# An antibody Fv against a Flavobacterium DUF4160 protein

A phenylalanine juts from a helix of the target, a DUF4160 domain-containing protein from Flavobacterium, with a second phenylalanine beside it and polar loops on either side. The binder is an antibody Fv. All structures and changes in binding here come from computation, not experiment.

Target sequence: MSDEIILSAITHTLRTYLSYDDSFIEFLLENPNIVDKQRIETIEHLEVIIYPNDHNPPHFHVKSKDLKIDAKFLIETGEFYKGTIGSKEIKKIKAFHQSPKGKILMEIIWKKYQN

Starting design: VH: QVQLQESGPGLVKPSETLSLTCTVSGGSGFFSYFYEGWIRQPPGKGLEWIGSISKSGSATYNPSLKSRVTISVDTSKNQFSLKMNSMTAADTAVYYCARVVNNRNKGLEGIHEKFFYYWGQGTLVTVSS VL: QSALTQPPSVSGAPGQRVAISCTGSSANSELLNRIHWYQQLPRTAPKLLIYGNDNKISGVPDRFSGSQSGTSASLVITGLQPEDEADYFCQSYDSSTDTSVFGTGTKVTVL

The two are predicted to dock like this:
């Protein structure tokens, strides 16, 4: 599976989670195995960059068009590492990382950096 | 973990006003964006939604009860309250408070739904002369 | 008024399949779009089982499933167990009025 396909899947899934209502994100954080089946309108643009770890822990960088999100997260844990982001959006990215689809995508990326 | 606890009198005389309080404890720090609701159930009967309120104080009510119900919130105490005027024997029920989940999405399959995830244990209110 | 009708009761032997319908009014109502299901065991508060027709809450057994078609939603239990004896309620939300409504309720009896 190519890196382009994996990155596209991560980007699409992150755009979905960043578009969910705050109340629903809190519910998903407490129910990590739920897969919401609806298709929704998402934020228009999101840039996601994966950094190989020669000098830092492996992380992914999430950048929105309006730069209200410009932040790095640990691939292993989904924890906020560095950058500009609101506390609500940190929780939405955590919900992504804990989700069944997010877990699979992050495990694929994680294995690449461990080998 | 979020916990909800109802408190108030278990016995109310006909024509008096019921006043109940729900205290919310535990859970995440998103309390200002959460919705809370009241539901009742007469003994042996079904569930009836009474009303819901946002932490900002915006409330909506069951149209059949709206003329005599007020729901309010005290965010400093993580409490919300139910007042119901002119109680009758028909209002005898178990009263529950519940956390409302709001799921609002836009787009081609746009969804706006609300459902009740965390429930208090309920408190029986009997209306008797 | 109540727009969600359920059968008053259904029954089955252990291991059998039971289904509970939740039917909206004959009009094309928003109440038919997304149905939520609750289980109420005797003398307890209701517990959310399923939201949005078919999304199961963590810990809900695999034997529970939900679906929606047309004017009706359904909760199905495949392989009925004694502990499933309870009342079951559907619920919907009308976004145009910001109101919620519960179905009339169904008592499931395990024979």
């Amino acid at each position: 599976m190519s890196d382009e396909i994996i990155l596209s899947a991560i980007t699409h899934t992150l755009r979905t989670y960043l578009s969910y209502d705050d109340s629903f994100i809190e519910f998903l954080l407490e129910n990590p195995n739920i897969v919401d089946k609806q298709r929704i309108e998402t934020i228009e643009h999101l840039e996601v960059i994966i950094y190989p770890n020669d000098h830092n822990p492996p992380h992914f960088h999430v950048k929105s068009k309006d730069l209200k999100i410009d932040a790095k997260f640990l691939i292993e844990t989904g924890e906020f590492y560095k950058g500009t982001i609101g506390s609500k959006e940190i929780k939405k990215i955590k919900a992504f990382h804990q989700s069944p689809k997010g877990k699979i995508l992050m495990e694929i990326i994680w294995k690449k950096y461990q080998n | 973990q979020v916990q909800l606890q109802e408190s108030g009198p278990g016995l109310v005389k006909p024509s008096e006003t019921l006043s109940l309080t729900c205290t919310v404890s535990g859970g995440s720090g998103f309390f200002s964006y959460f919705y809370e609701g009241w539901i009742r159930q007469p003994p042996g009967k079904g569930l009836e939604w009474i009303g819901s309120i946002s932490k900002s104080g915006s409330a909506t009510y069951n149209p059949s009860l709206k003329s005599r119900v007020t729901i309010s919130v005290d965010t400093s105490k993580n409490q919300f309250s139910l007042k119901m005027n002119s109680m009758t024997a028909a209002d005898t029920a178990v009263y529950y408070c519940a956390r409302v989940v709001n799921n609002r999405n836009k787009g081609l399959e746009g969804i706006h739904e609300k459902f009740f995830y965390y429930w208090g244990q309920g408190t029986l209110v009997t209306v008797s002369s | 008024q109540s727009a969600l009708t359920q059968p008053p009761s259904v029954s089955g032997a252990p291991g059998q399949r039971v289904a509970i319908s939740c039917t909206g009014s004959s009009a094309n109502s928003e109440l038919l779009n997304r149905i939520h299901w609750y289980q109420q065991l005797p003398r307890t508060a209701p517990k959310l089982l399923i939201y949005g027709n078919d999304n199961k809450i963590s810990g809900v057994p695999d034997r529970f499933s939900g679906s929606q078609s047309g004017t009706s939603a359904s909760l199905v239990i495949t392989g009925l167990q004694p502990e499933d004896e309870a009342d079951y309620f559907c619920q919907s939300y009308d976004s145009s009025t910001d109101t919620s409504v519960f179905g009339t309720g169904t008592k499931v009896t395990v024979l």

Numbering is sequential along each chain. Binder residues are marked VH or VL, and all others belong to the target. At the start, the CDR-H3 loop and VL Tyr51 cover Phe27 and Phe24. Each mutant is built on and compared with the working design, the best so far.

## 1. VH 111 and 113

Should we expect arginine in place of VH Ile111 and leucine in place of VH Glu113 to boost binding?

Yes, a boost is predicted, and this mutant becomes the working design. In CDR-H3, VH Ile111 packs on Gln38, whereas the arginine only grazes Arg39. The leucine takes over the packing on Gln38, from a position where glutamate has no steady contact. A nonpolar side chain may suit that spot, but hydrogen bonds also shift elsewhere, and neither substitution is tested alone.

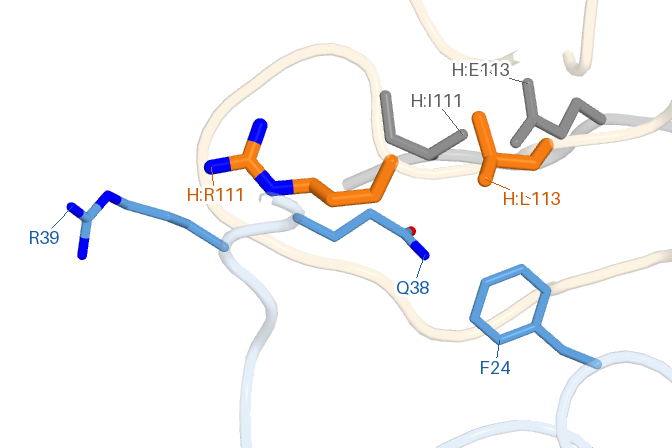
Arginine in place of VH Ile111 and leucine in place of VH Glu113 near Phe24, Gln38 and Arg39, with old side chains gray, new ones orange and target residues blue. Only one of the repeated predictions is pictured each time, with dashes for its possible hydrogen bonds; the text follows the consensus of the predictions, so the two can differ.

## 2. VH 36 and VL 56

With histidine in place of VH Glu36 and arginine in place of VL Lys56, is binding stronger or weaker?

Stronger, by prediction, and both substitutions join the working design. VH 36, in CDR-H1, has no steady target contact either way, and VL 56, in CDR-L2, just brushes Ile34 before and after. VH Asn102 gains a hydrogen bond to Asp21, but the substituted residues' own contacts do not explain the gain.

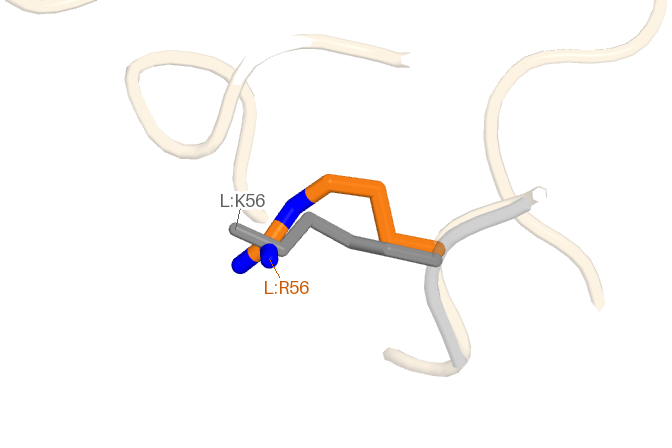
Arginine in place of VL Lys56, with no target residue near enough to draw.

## 3. VH 102 and VL 51

Is binding preserved with glutamine in place of VH Asn102 and glutamate in place of VL Tyr51?

No, it is predicted to fall, so the working design stands. The glutamine keeps a backbone hydrogen bond to Ser23 but loses asparagine's side-chain bonds to Asp21 and Ser23. The framework tyrosine packs on Phe24, Phe27 and Ile34 and hydrogen-bonds to Asp36, while glutamate retains only Phe27. Removing an aromatic ring from this nonpolar patch is a plausible cost.

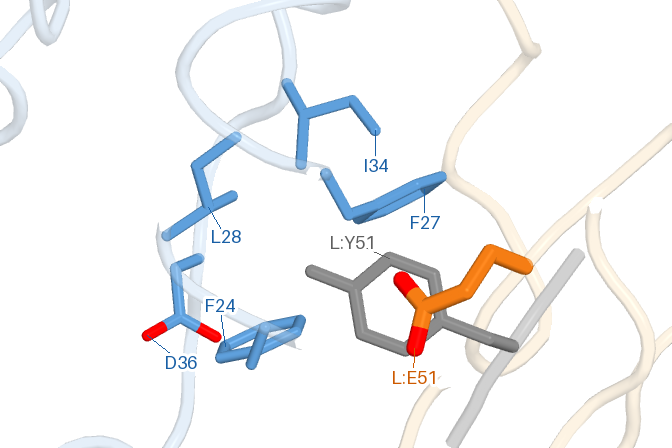
Glutamate in place of VL Tyr51, with Phe24, Phe27, Ile34 and Asp36.

## 4. VH 105 and VL 55

Could you say whether leucine in place of both VH Asn105 and VL Asn55 favours binding?

No, the pair is computed to be very unfavourable and is dropped. The asparagines hydrogen-bond to the target's backbone, VH Asn105 at Glu41 and VL Asn55 at Lys37. Leucine side chains can only pack, here on Ser19, Tyr20 and Ile40 from VH and on Lys37 from VL. This loop's backbone seems to need polar partners.

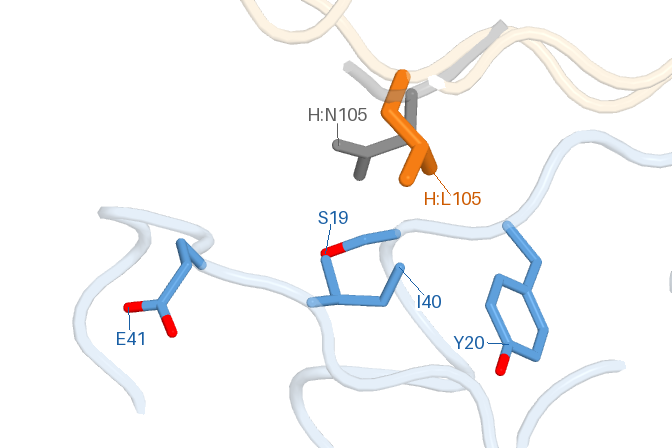
Leucine in place of VH Asn105, with Ser19, Tyr20, Ile40 and Glu41.

## 5. VH 103 and VL 57

Should we expect a boost from arginine in place of VH Asn103 and valine in place of VL Ile57?

No, expect a decline, and neither is kept. The arginine still packs on Tyr20 and Phe24 and adds a salt bridge with Asp36, but it gives up hydrogen bonds to Gln38 and the Asp21 backbone. VL Tyr51 also loses its bond to Asp36. Valine, shorter than isoleucine, scarcely reaches Phe27. The salt bridge apparently cannot repay these losses.

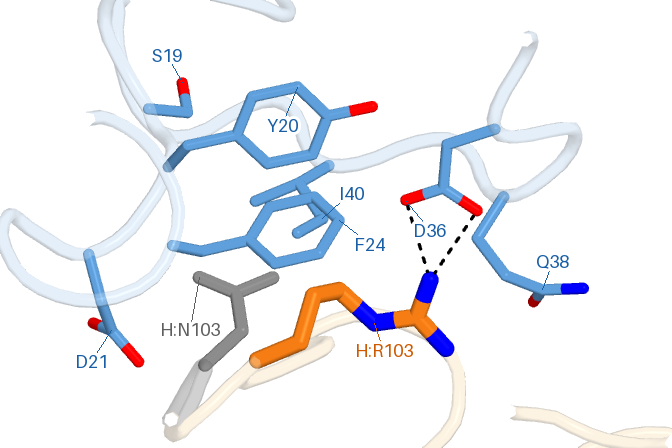
Arginine in place of VH Asn103, with Tyr20, Asp21, Phe24, Asp36 and Gln38.

## 6. VH 113 and VL 51

Which word fits binding with tyrosine in place of VH Leu113 and arginine in place of VL Tyr51: stronger or weaker?

Much weaker, as modelled, and the mutant is set aside. It yields no reliable structure of the complex, so its contacts are unknown. The substitutions remove the leucine on Gln38 and the ring on Phe24, Phe27 and Ile34. Added bulk at the first site or added charge at the second could be responsible.

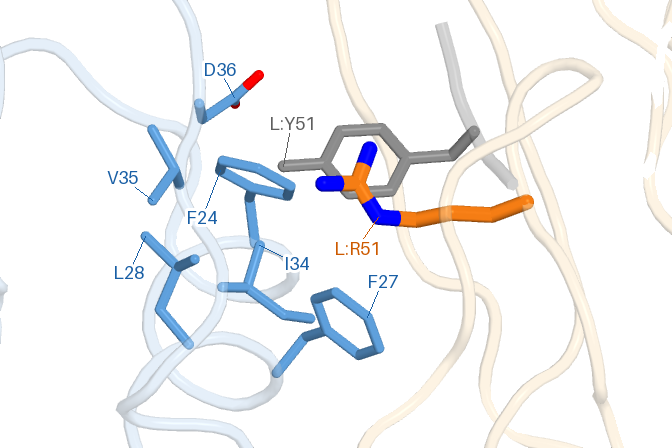
Arginine in place of VL Tyr51, with Phe24, Phe27, Ile34 and Asp36.

## 7. VH 105 and 107

Does binding survive serine in place of VH Asn105 and tyrosine in place of VH Gly107?

It is predicted to be reduced, so the working design stays. Serine bonds to the backbone of Ser19 instead of Glu41 and lacks asparagine's packing on Ile40 and Glu41. Where glycine hardly meets the target, tyrosine packs on Ser19, Ile40, Thr42 and Glu44 and hydrogen-bonds to Glu44 and the Glu41 backbone. Yet VH Arg104 loses Asp21 and VH Leu113 loses Gln38, suggesting that the new contacts displace CDR-H3.

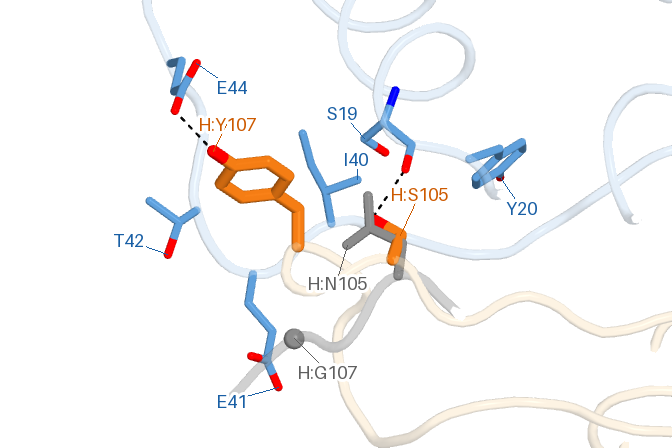
Serine in place of VH Asn105 and tyrosine in place of VH Gly107 near Ser19, Ile40, Glu41 and Glu44, with the old binder laid onto the new pose.

## 8. VH 105 and 115

Are histidine in place of VH Asn105 and aspartate in place of VH Phe115 favourable changes?

No, they are predicted to be strongly unfavourable and are discarded. The mutant cannot be placed on the target with confidence. VH Phe115 normally packs on Phe24 and Phe27, where a charged aspartate is probably a poor fit. Histidine may also disturb the bond to the Glu41 backbone.

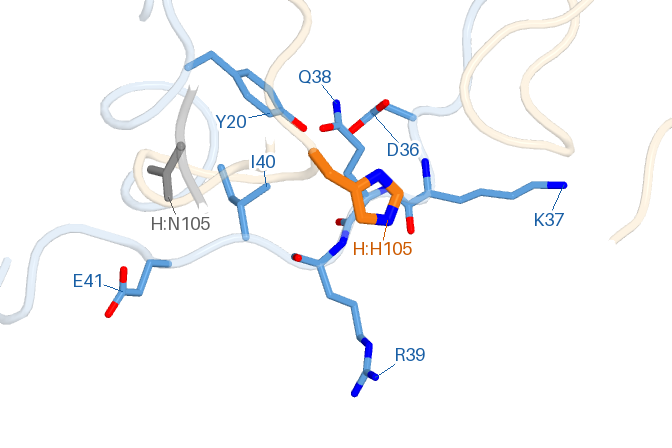
Histidine in place of VH Asn105 near Tyr20, Ile40 and Glu41, with the mutant laid onto the earlier design's pose.

## 9. VH 111 and 113

Is a boost likely from tyrosine in place of VH Arg111 and serine in place of VH Leu113?

No, a steep decline is expected, and the working design is unchanged. Tyrosine removes a positive charge near Arg39, packs on Gln38 and Ile40, and hydrogen-bonds to Gln38. Serine, however, holds no steady contact, and VH Asn103, Arg104 and Asn105 lose hydrogen bonds to Asp21 or Glu41. The leucine may help seat the whole loop.

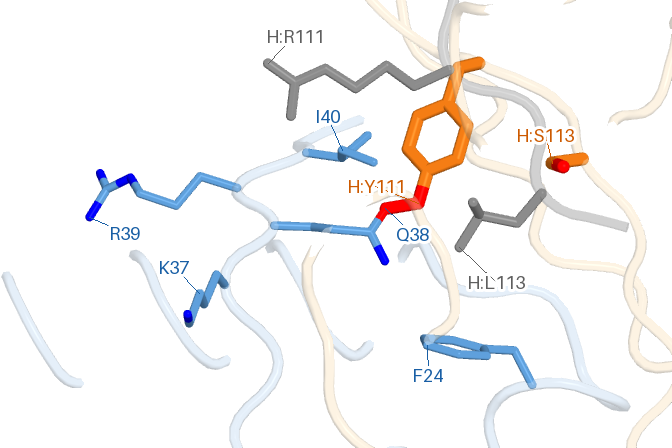
Tyrosine in place of VH Arg111 and serine in place of VH Leu113, with Gln38, Arg39 and Ile40.

## 10. VH 33 and VL 55

Stronger or weaker: how does binding fare with histidine in place of VH Tyr33 and serine in place of VL Asn55?

Neither. It is computed to be about equal, and the mutant is not adopted. In CDR-H1, tyrosine's packing on Asp22 and Glu26 fades to a light touch with histidine. Serine keeps the hydrogen bond to the Lys37 backbone, which suggests that a small polar side chain suffices there.

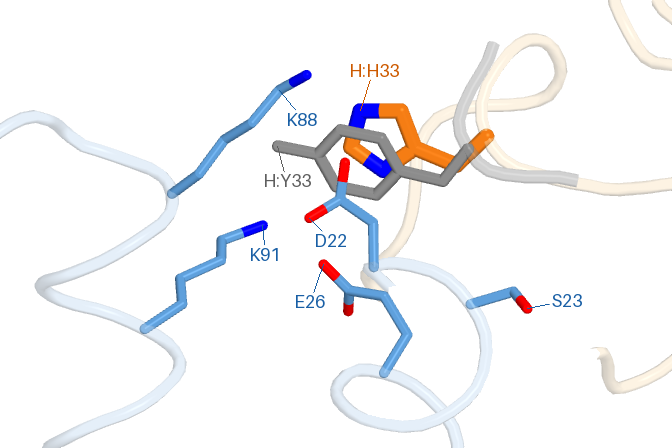
Histidine in place of VH Tyr33, with Asp22, Ser23 and Glu26.

## 11. VH 28 and 103

Is binding preserved with glycine in place of VH Ser28 and phenylalanine in place of VH Asn103?

No, predicted binding drops sharply, and both are left behind. Glycine gives up only faint contacts with Glu26, Glu30 and Lys91. Phenylalanine packs on Tyr20, Phe24, Gln38 and Ile40 but cannot make asparagine's hydrogen bonds, and VH Arg104 and Asn105 lose theirs too. As with arginine, a large side chain at VH 103 seems to disrupt a polar network.

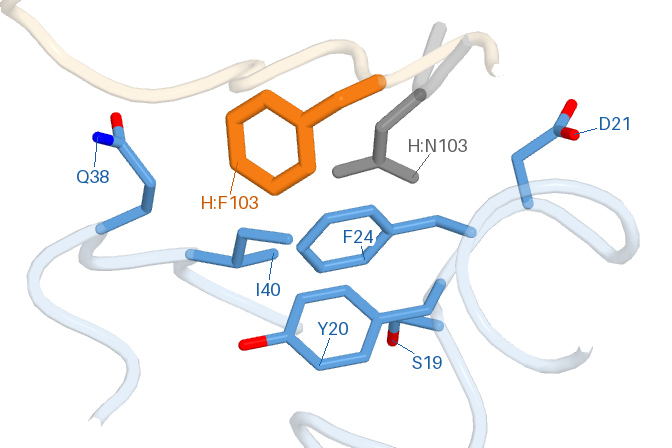
Phenylalanine in place of VH Asn103, with Tyr20, Asp21, Phe24, Gln38 and Ile40.

## 12. VH 106 and 111

Would you call arginine in place of VH Lys106 and aspartate in place of VH Arg111 favourable?

They are neutral in the prediction, so the working design holds. Either basic residue at VH 106 merely skims Glu41. Aspartate removes the like charge near Arg39 but makes only slight contact with Gln38. Both positions appear too peripheral for these swaps to matter.

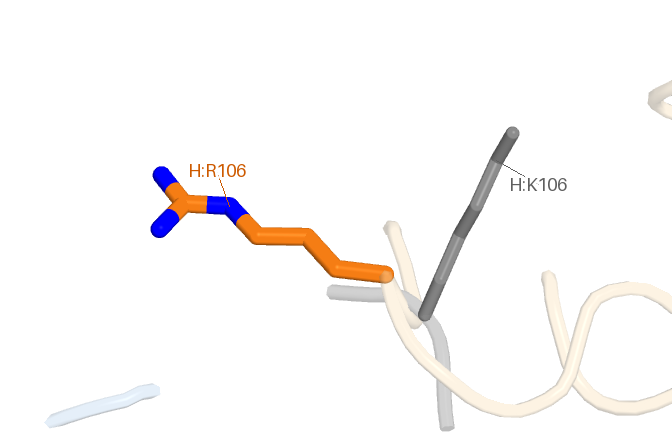
Arginine in place of VH Lys106, with no target residue within drawing range.

## 13. VH 102 and 111

Should threonine in place of VH Asn102 and tyrosine in place of VH Arg111 boost binding?

No, expect essentially no change, and neither is carried forward. Threonine loses the bond to Asp21 but, unlike glutamine, keeps both side-chain and backbone bonds to Ser23. The tyrosine lies loosely by Gln38, Arg39 and Ile40. Its apparent harmlessness here points to serine at VH 113 as the likelier problem in mutant 9.

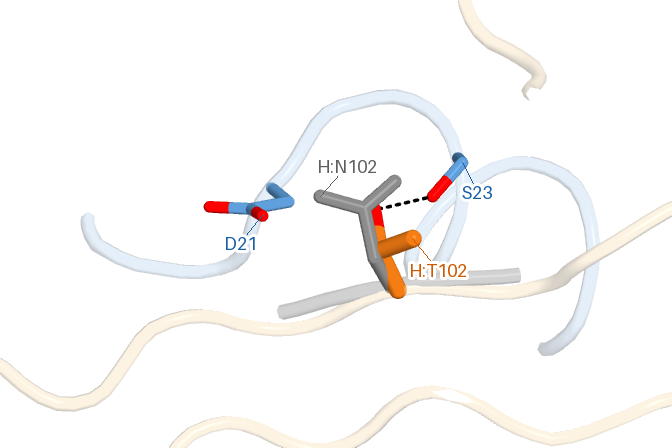
Threonine in place of VH Asn102, with Asp21 and Ser23.

## 14. VH 34 and 117

Does tryptophan in place of VH Phe34, with aspartate in place of VH Tyr117, make binding stronger or weaker?

Weaker, the model predicts, and the pair is not kept. Tryptophan extends the CDR-H1 packing on Ser23 and Glu26 to Phe27. Aspartate still touches Phe27 but loses tyrosine's hydrogen bond to Asn31 and sits near Glu30, whose bond to VH Tyr118 disappears. Repulsion between the acids is a plausible cause.

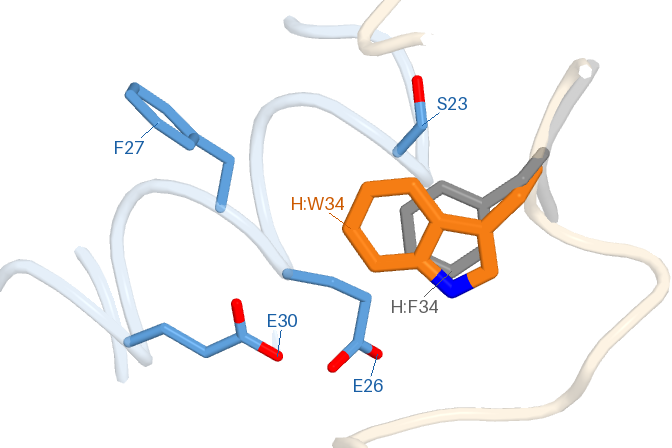
Tryptophan in place of VH Phe34, with Ser23, Glu26, Phe27 and Glu30.

## What this target wants

The best design is mutant 2, carrying VH His36, VH Arg111, VH Leu113 and VL Arg56. It is predicted to bind far better than the start, with moderate confidence in the modelled interface.

Final design: VH: QVQLQESGPGLVKPSETLSLTCTVSGGSGFFSYFYHGWIRQPPGKGLEWIGSISKSGSATYNPSLKSRVTISVDTSKNQFSLKMNSMTAADTAVYYCARVVNNRNKGLEGRHLKFFYYWGQGTLVTVSS VL: QSALTQPPSVSGAPGQRVAISCTGSSANSELLNRIHWYQQLPRTAPKLLIYGNDNRISGVPDRFSGSQSGTSASLVITGLQPEDEADYFCQSYDSSTDTSVFGTGTKVTVL

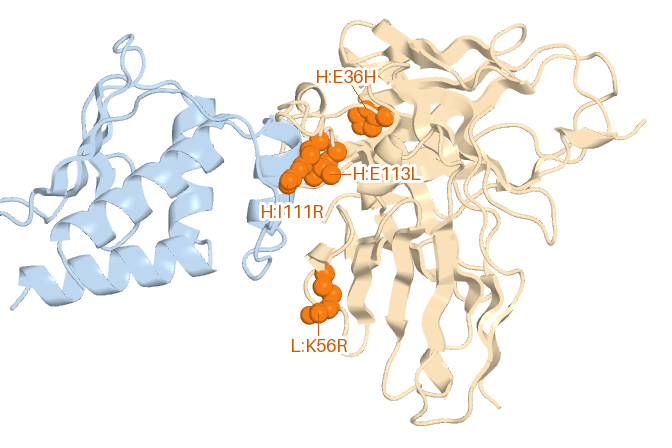
The whole final complex, with the target pale blue, the binder pale orange and side chains that differ from the start as orange spheres.

Because the substitutions come in pairs, each position's preference is an inference. The predictions favour aromatic and nonpolar cover for Phe24 and Phe27, supplied by VH Val101, Phe115 and Tyr117 and VL Tyr51 and Ile57, along with VH Leu113 against Gln38.

Around that core they favour compact hydrogen-bonding side chains: asparagine or threonine at VH 102 for Ser23, asparagine at VH 103 for Asp21 and Gln38, asparagine at VH 105 for the Glu41 backbone, and asparagine or serine at VL 55 for the Lys37 backbone. VH 33, 106 and 111 look more forgiving.

They disfavour charged replacements for the rings over the phenylalanines, an acid beside Glu30, and larger side chains that gain packing at the expense of CDR-H3's hydrogen bonds.